# Nanobody design at the strand and helix surface of RelE

A lysine stood out on the target site, just where a strand gave way to a helix. In the starting model, three of the nanobody's aspartates gathered around its positive charge. The target was the bacterial addiction module toxin RelE, and the binder was a 124-residue nanobody.

Target sequence: MPTSYKFLITKRAKQDLDKLPVTIRKRIRDKLQFFIANDEPLHFAEKLKERKEGDYRFRIGAYRIVVIVEEKIIYIVRVQHRREVYRK

Starting nanobody: EVQLVESGGGLVRAGGSLRLSCAASLRLPPGIALEFGWFRQDPGKEREFVAAIDWDDGSTSYPDSVKGRFTISKDNARNAVYLQMNNLKPEDTAVYYCAVRPLYTLFSLGYEYWGQGTQVTVSS

Backbone model:
């Protein structure tokens, strides 16, 4: 019996989101809702080669949503602007 | 899917004590923003909040009806929460449920995962 995926979030990722304008947060929320409405939401994500950052990364405009996945739970661990990823 | 399994219920005389346990089936990453809670329900009535604990920082909350008598605690290594119930009264008789919810979510829906419940009966 398939169960739908769900998002949970770390306190660090919440802090990342809180720094963003309300309109950007809403856009990220809406896109994530679109992804998990799909049977295979990880199809929309890039698998990360280096596990230091996380398991997968969603791309939403200029932002990257780094996640860890366990069974049907997608844990959002970081929300980063594209330029911040490239700086170091 | 998160599965919550309660245990520790039973029959006890008024003034007695019980300790409930709730084990979660999934390992949780460091810093996860979750709240575990205990609720109770008599047949035909709405569920009543009993205790909550922040899974990360351990802060707790209780309604006045149980404050000073009940204590929620956690063991992160075992993915478990506990409810120590002291000075039990007949009015504490209920099915007790463990539940978990995200503290912060773009899609908050209240408590999302619930256990099956454990019966607590307090006799006069």
């Amino acid at each position: 019996m398939p169960t739908s995926y769900k998002f949970l979030i770390t306190k660090r990722a919440k802090q990342d989101l809180d720094k963003l304008p309300v309109t950007i947060r809403k856009r990220i929320r809406d896109k994530l809702q679109f992804f998990i409405a799909n049977d295979e939401p990880l199809h929309f994500a890039e698998k990360l080669k280096e596990r230091k950052e996380g398991d997968y990364r969603f791309r939403i405009g200029a932002y990257r949503i780094v996640v860890i996945v366990e069974e049907k739970i997608i844990y959002i661990v970081r929300v980063q602007h594209r330029r911040e990823v490239y700086r170091k | 899917e998160v599965q919550l399994v309660e245990s520790g219920g039973g029959l006890v005389r008024a003034g007695g004590s019980l300790r409930l346990s709730c084990a979660a089936s999934l390992r949780l990453p460091p810093g996860i923003a979750l709240e575990f809670g205990w609720f109770r329900q008599d047949p035909g009535k709405e569920r009543e909040f009993v205790a909550a604990i922040d899974w990360d920082d351990g802060s707790t909350s209780y309604p006045d009806s149980v404050k000073g008598r009940f204590t929620i605690s956690k063991d992160n290594a075992r993915n478990a929460v506990y409810l120590q119930m002291n000075n039990l009264k007949p009015e504490d008789t209920a099915v007790y449920y463990c539940a978990v919810r995200p503290l912060y979510t773009l899609f908050s829906l209240g408590y999302e995962y619930w256990g099956q419940g454990t019966q607590v009966t307090v006799s006069s």

All structures were modelled, and every effect on binding described here came from calculation rather than experiment. Residues are numbered sequentially along each chain, not by an antibody scheme.

That lysine was RelE's K11, and its partners were D54, D56 and D57 of CDR2. CDR1 lay along the target's L8, I9 and Y75, while CDR3 reached from the target's K6 and F7 to the helical residues K14 and R29. Each mutant was built on the current lead and compared with it.

## CDR1 and CDR3 along the target strand

I32V+E112Y was predicted to be very harmful, and the starting design remained the lead. Binder I32 had rested on target L8, I9 and Y75, while E112 had only grazed target K6. Valine may have filled that nonpolar patch less well, but the mutant had no reliable pose in which to examine either change.

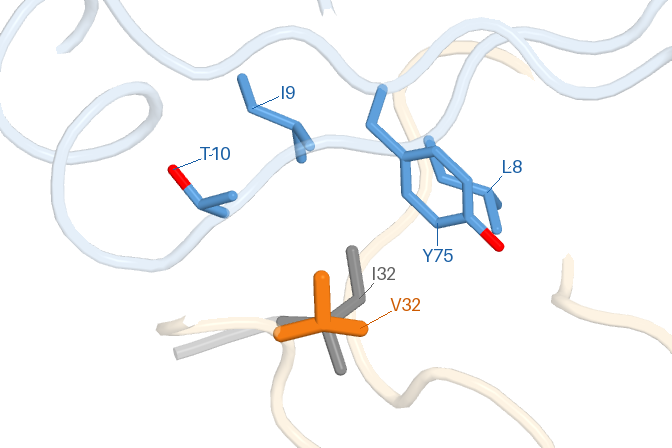
I32V beside target L8, I9, T10 and Y75, with the old side chain in gray, the new one in orange and target residues in blue. Each close-up shows one of several predicted models, with close polar atoms joined by dashes; the text goes by what most predictions agree on, which may be fewer bonds.

Y104S+E112Y was predicted to be helpful, and it became the current lead. Binder Y104 had leaned on target K14, whereas serine only brushed I9 and K14, and Y112 found no stable partner. The new contacts lay elsewhere: binder R27 made a backbone hydrogen bond to target Y75, A33 met target I9, and L106 met target L17. Removing a bulky ring may have let the loops settle, though neither change was tested alone.

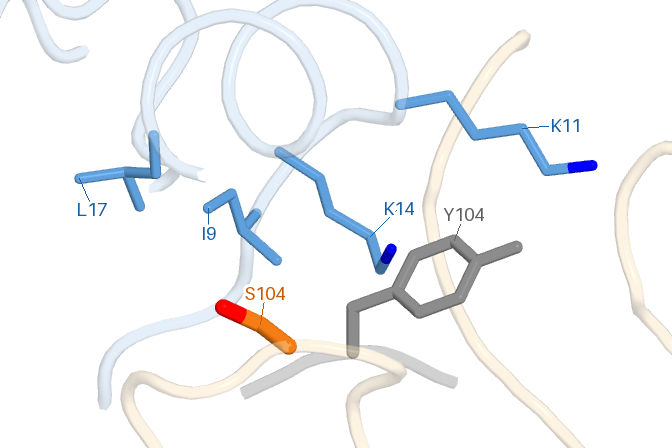
Y104S with target I9, K11, K14 and L17.

P29R+I32V+A33S came out as harmless in the prediction, with no real gain, so it was not kept. Proline had touched only target Y75, while arginine also lay against I68 and E70, forming a salt bridge to E70 and a backbone hydrogen bond to Y75. Binder V32 and L28 reached target L8, and S33 kept the backbone bond to target I9 but stopped packing against it. Losses may have offset the gains: binder L26 left target I73, R27 lost its bond to Y75, and D54 lost its salt bridge to K11.

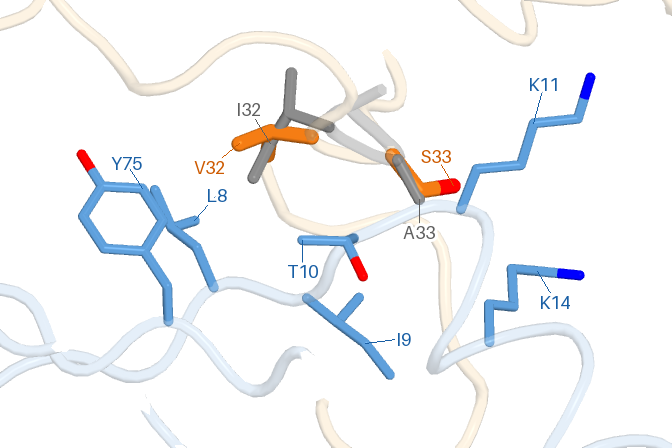
I32V and A33S among target L8, I9, T10, K11, K14 and Y75.

## The K11 salt bridges and the nonpolar side of CDR3

For L34N+D56R+F107P, the prediction was severe harm, and the lead stayed. Binder L34 and F107 had covered target L8 and F7, and D56 had paired with K11. No trustworthy pose emerged, but each change carried a plausible cost: a polar amide against leucine, a positive charge facing lysine, and proline in place of a broad aromatic ring.

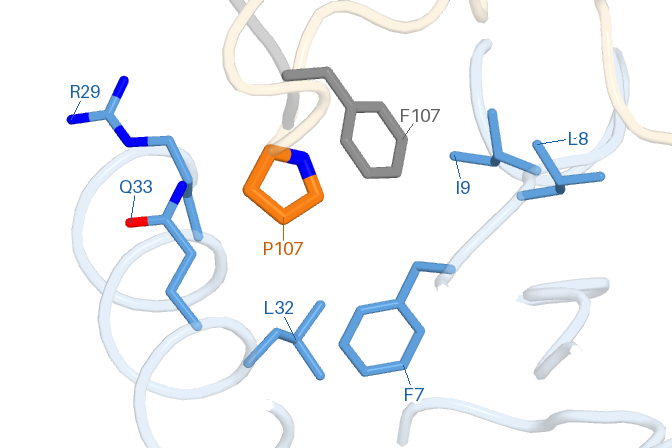
F107P, laid onto the earlier design's pose, with target F7, L8, I9, R29, L32 and Q33.

D54Y+P102W+L106V was also set aside, predicted to be highly harmful. In the lead, D54 formed a salt bridge with target K11, P102 sat on target L8, and L106 lay against target L17 and R29. The mutant could not be placed with confidence. Lost charge pairing, crowding by tryptophan and the shorter reach of valine were all possible causes.

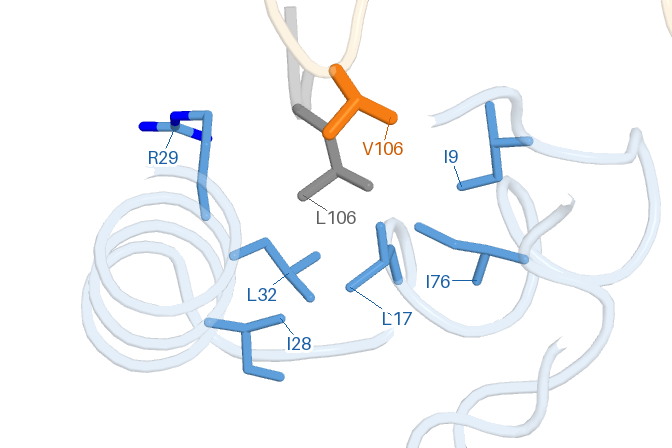
L106V with target I9, L17, I28, R29, L32 and I76.

## The sheet face around Y75 and I73

I32L+Y113H was predicted to be harmful and was dropped. Leucine kept the contact with target Y75 and added T10, but histidine lost the hold that binder Y113 had on target K6. An aromatic ring can lie along a lysine's carbon chain, and the smaller, more polar histidine may have done this poorly.

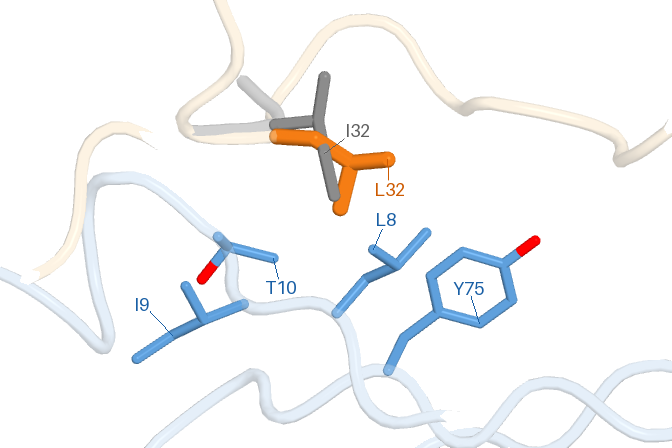
I32L with target L8, I9, T10 and Y75.

The model rated L26Q+Y113F harmful too, leaving the lead unchanged. Binder position 26 traded nonpolar contact with target I73 for a hydrogen bond to E71. F113 stayed on target K6 and picked up I73, and L106 reached target I28, but binder R27 lost its backbone bond to Y75. A hydrogen bond that competes with water may have been poor compensation.

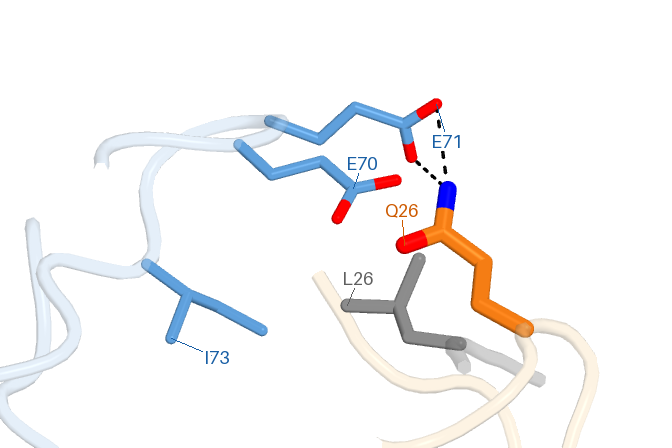
L26Q with target E70, E71 and I73.

With I32F+P102F, the predicted effect was strongly harmful, and neither change was retained. Compact binder side chains on target Y75 and L8 were replaced by two large rings. Crowding, or loss of proline's restraint on CDR3, was a reasonable inference, although no dependable pose was available to confirm it.

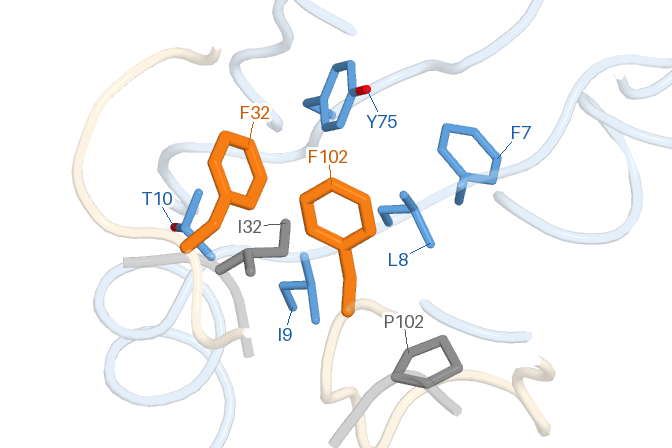
I32F and P102F with target F7, L8, I9, T10 and Y75.

L28V+I32Y+S104D was predicted to be very harmful and went no further. In the lead, binder L28 had no lasting contact, I32 rested on target Y75, and S104 skimmed target I9 and K14. The mutant's placement was uncertain. A ring at 32 may again have been too large, and aspartate may have put a charge too near the nonpolar I9.

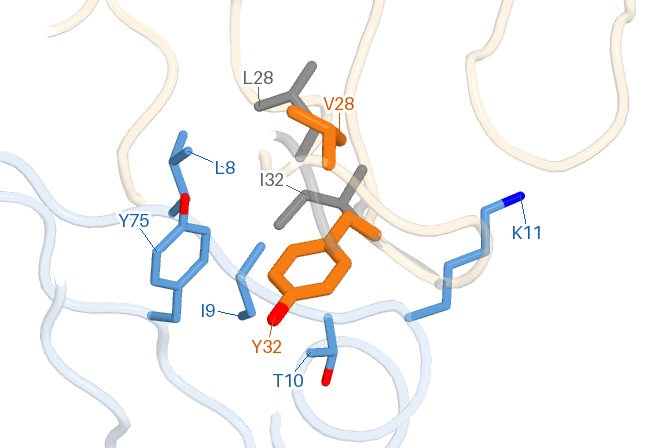
I32Y and L28V with target L8, I9, T10, K11 and Y75.

## The helices and the edges of the sheet

L28M+L106H proved harmful in the calculation and was not adopted. Binder position 28 had no consistent contact before or after, while neighbouring L26 moved from target I73 to L8. H106 stayed on target L17 and formed a hydrogen bond to D18, but lost leucine's contact with target R29. This suggested that nonpolar packing between the helices was worth more than an added polar bond.

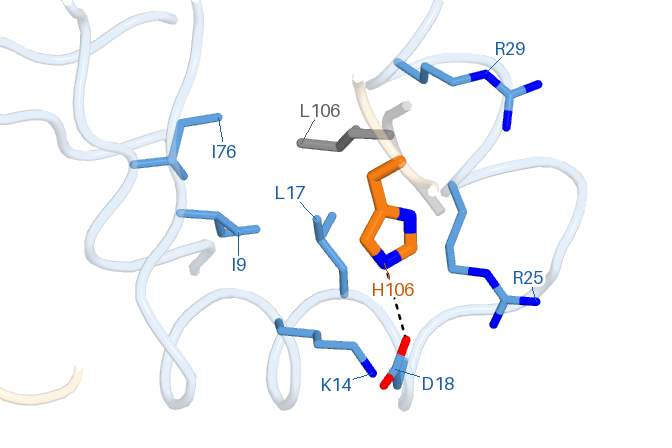
L106H with target I9, K14, L17, D18, R25, R29 and I76.

G31E+L106M was predicted to be severely harmful, so the lead held. Binder G31 had shared a backbone hydrogen bond with target K11, and L106 had lain on target L17 and R29. No credible pose was found. Glutamate might seem suited to a nearby lysine, but the loop may have needed glycine's backbone freedom, and flexible methionine may have fitted less snugly than leucine.

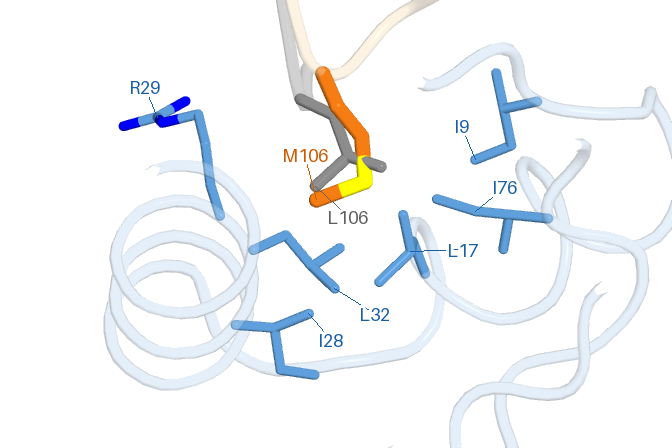
L106M with target I9, L17, I28, R29, L32 and I76.

P29R+I32V+L103G was predicted to be helpful and took over as the current lead. Binder R29 again extended proline's contact with target Y75 to I68 and E70, with the same salt bridge and backbone bond. V32 added target L8 to its Y75 contact, and L28 also met L8. Where L103 had hardly reached target K14, glycine made a backbone hydrogen bond to it. Binder L26, R27 and A33 gave up their respective contacts with target I73 and Y75 and packing on I9.

The earlier mutant carrying P29R+I32V had only broken even. The difference therefore pointed to L103G, to keeping A33, or to both.

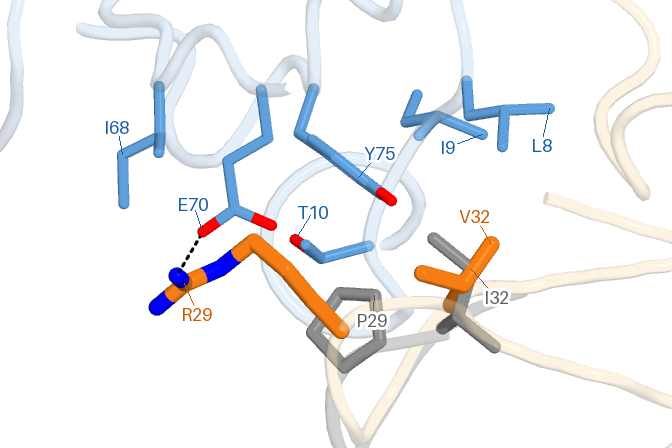
I32V and P29R with target L8, I9, T10, I68, E70 and Y75.

## Around K6, L8 and the helix bearing K14

R27K+L28S was predicted to be highly harmful and was discarded. Binder position 27 had no persistent contact with either side chain, but serine gave up L28's contact with target L8. Binder Y112, which in this lead lay on L8 and hydrogen-bonded to the backbone of target F7, lost both interactions. The binder's E1 also came near the like-charged target E71. L28 may thus have supported a cluster around L8 that spanned two loops.

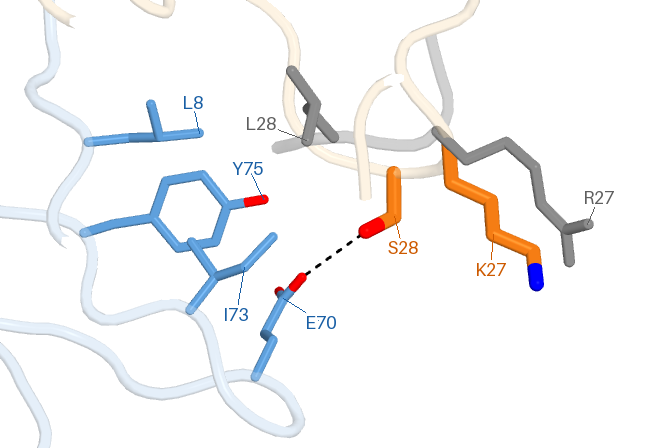
L28S and R27K with target L8, E70, I73 and Y75.

Modelling marked L28I+D56G+Y112E as very harmful, and the lead was kept. Binder I28 held target L8 and added Y75, but G56 lost both the packing and the salt bridge with target K11. E112 gained a salt bridge to target K6 while losing tyrosine's contacts with L8 and the F7 backbone. The new charge pair apparently could not make up for these losses.

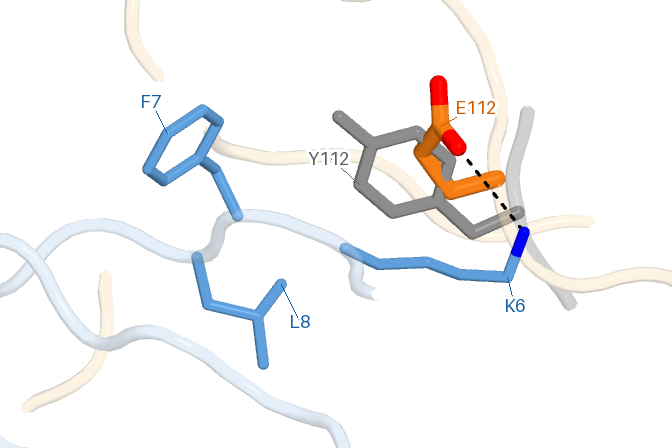
Y112E with target K6, F7 and L8.

A33E+S104Y+Y112Q was predicted to be strongly harmful and was not carried forward. Binder E33 kept alanine's contacts with target I9 and K11 and added K14. Y104 spread from target I9 to K14, L17 and R25, hydrogen-bonding to R25. Q112 kept the bond to target F7 and added a backbone bond to K6, but left L8. Apart from that loss, the richer contacts did little to explain the result.

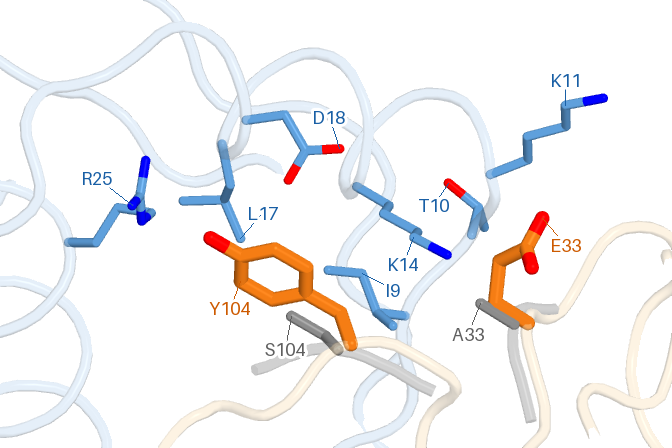
S104Y and A33E with target I9, T10, K11, K14, L17, D18 and R25.

For R27M+L106D+Y112W, the expected effect was severely harmful, and the lead stood. Binder R27 had lacked a stable partner, L106 had lain on target L17 and R29, and Y112 had spanned target K6, F7 and L8. The mutant yielded no reliable pose. Aspartate was probably ill-suited to L17 despite the nearby arginine, and tryptophan lacked tyrosine's hydroxyl.

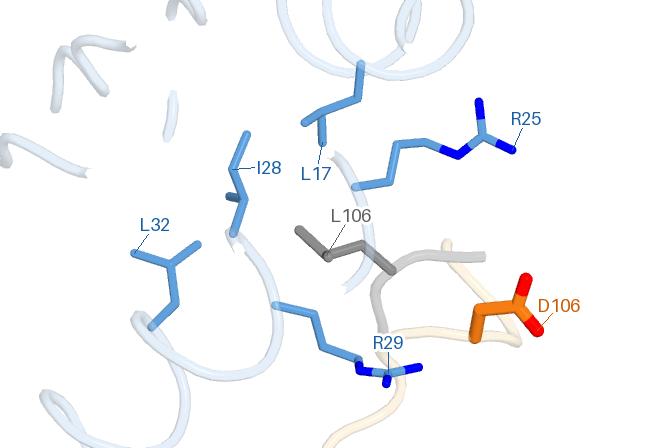
L106D, laid onto the earlier design's pose, with target L17, R25, I28, R29 and L32.

## What RelE wants from a binder

The best design carried P29R+I32V+L103G+Y104S+E112Y. It was predicted to bind far better than the start, with moderate confidence in the modelled interface.

Final nanobody: EVQLVESGGGLVRAGGSLRLSCAASLRLRPGVALEFGWFRQDPGKEREFVAAIDWDDGSTSYPDSVKGRFTISKDNARNAVYLQMNNLKPEDTAVYYCAVRPGSTLFSLGYYYWGQGTQVTVSS

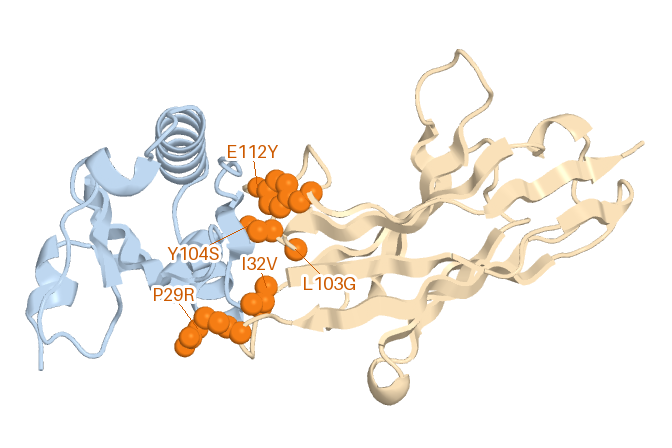
The whole final complex, with the target in pale blue, the binder in pale orange and side chains that differ from the start as orange spheres.

Because every mutant combined changes, the preferences at single positions remain inferences. The predictions favored nonpolar cover of target L8 by binder L28, V32, P102 and Y112, with backbone hydrogen bonds from G31 and A33 to target K11 and I9. In CDR3 they favored small residues at 103 and 104, leucine at 106 against target L17 and R29, and phenylalanine at 107 on target F7, I9 and I76. Tyrosines at 112 and 113 lay along target K6. The favored charges had direct partners, binder D56 with target K11 and binder R29 with target E70.

The predictions went against mutants with large rings at binder positions 32 or 102, replacements for G31 or L106, or loss of the acid at 56. They also disfavored giving up nonpolar contact with target L8, even in return for a new salt bridge or hydrogen bond.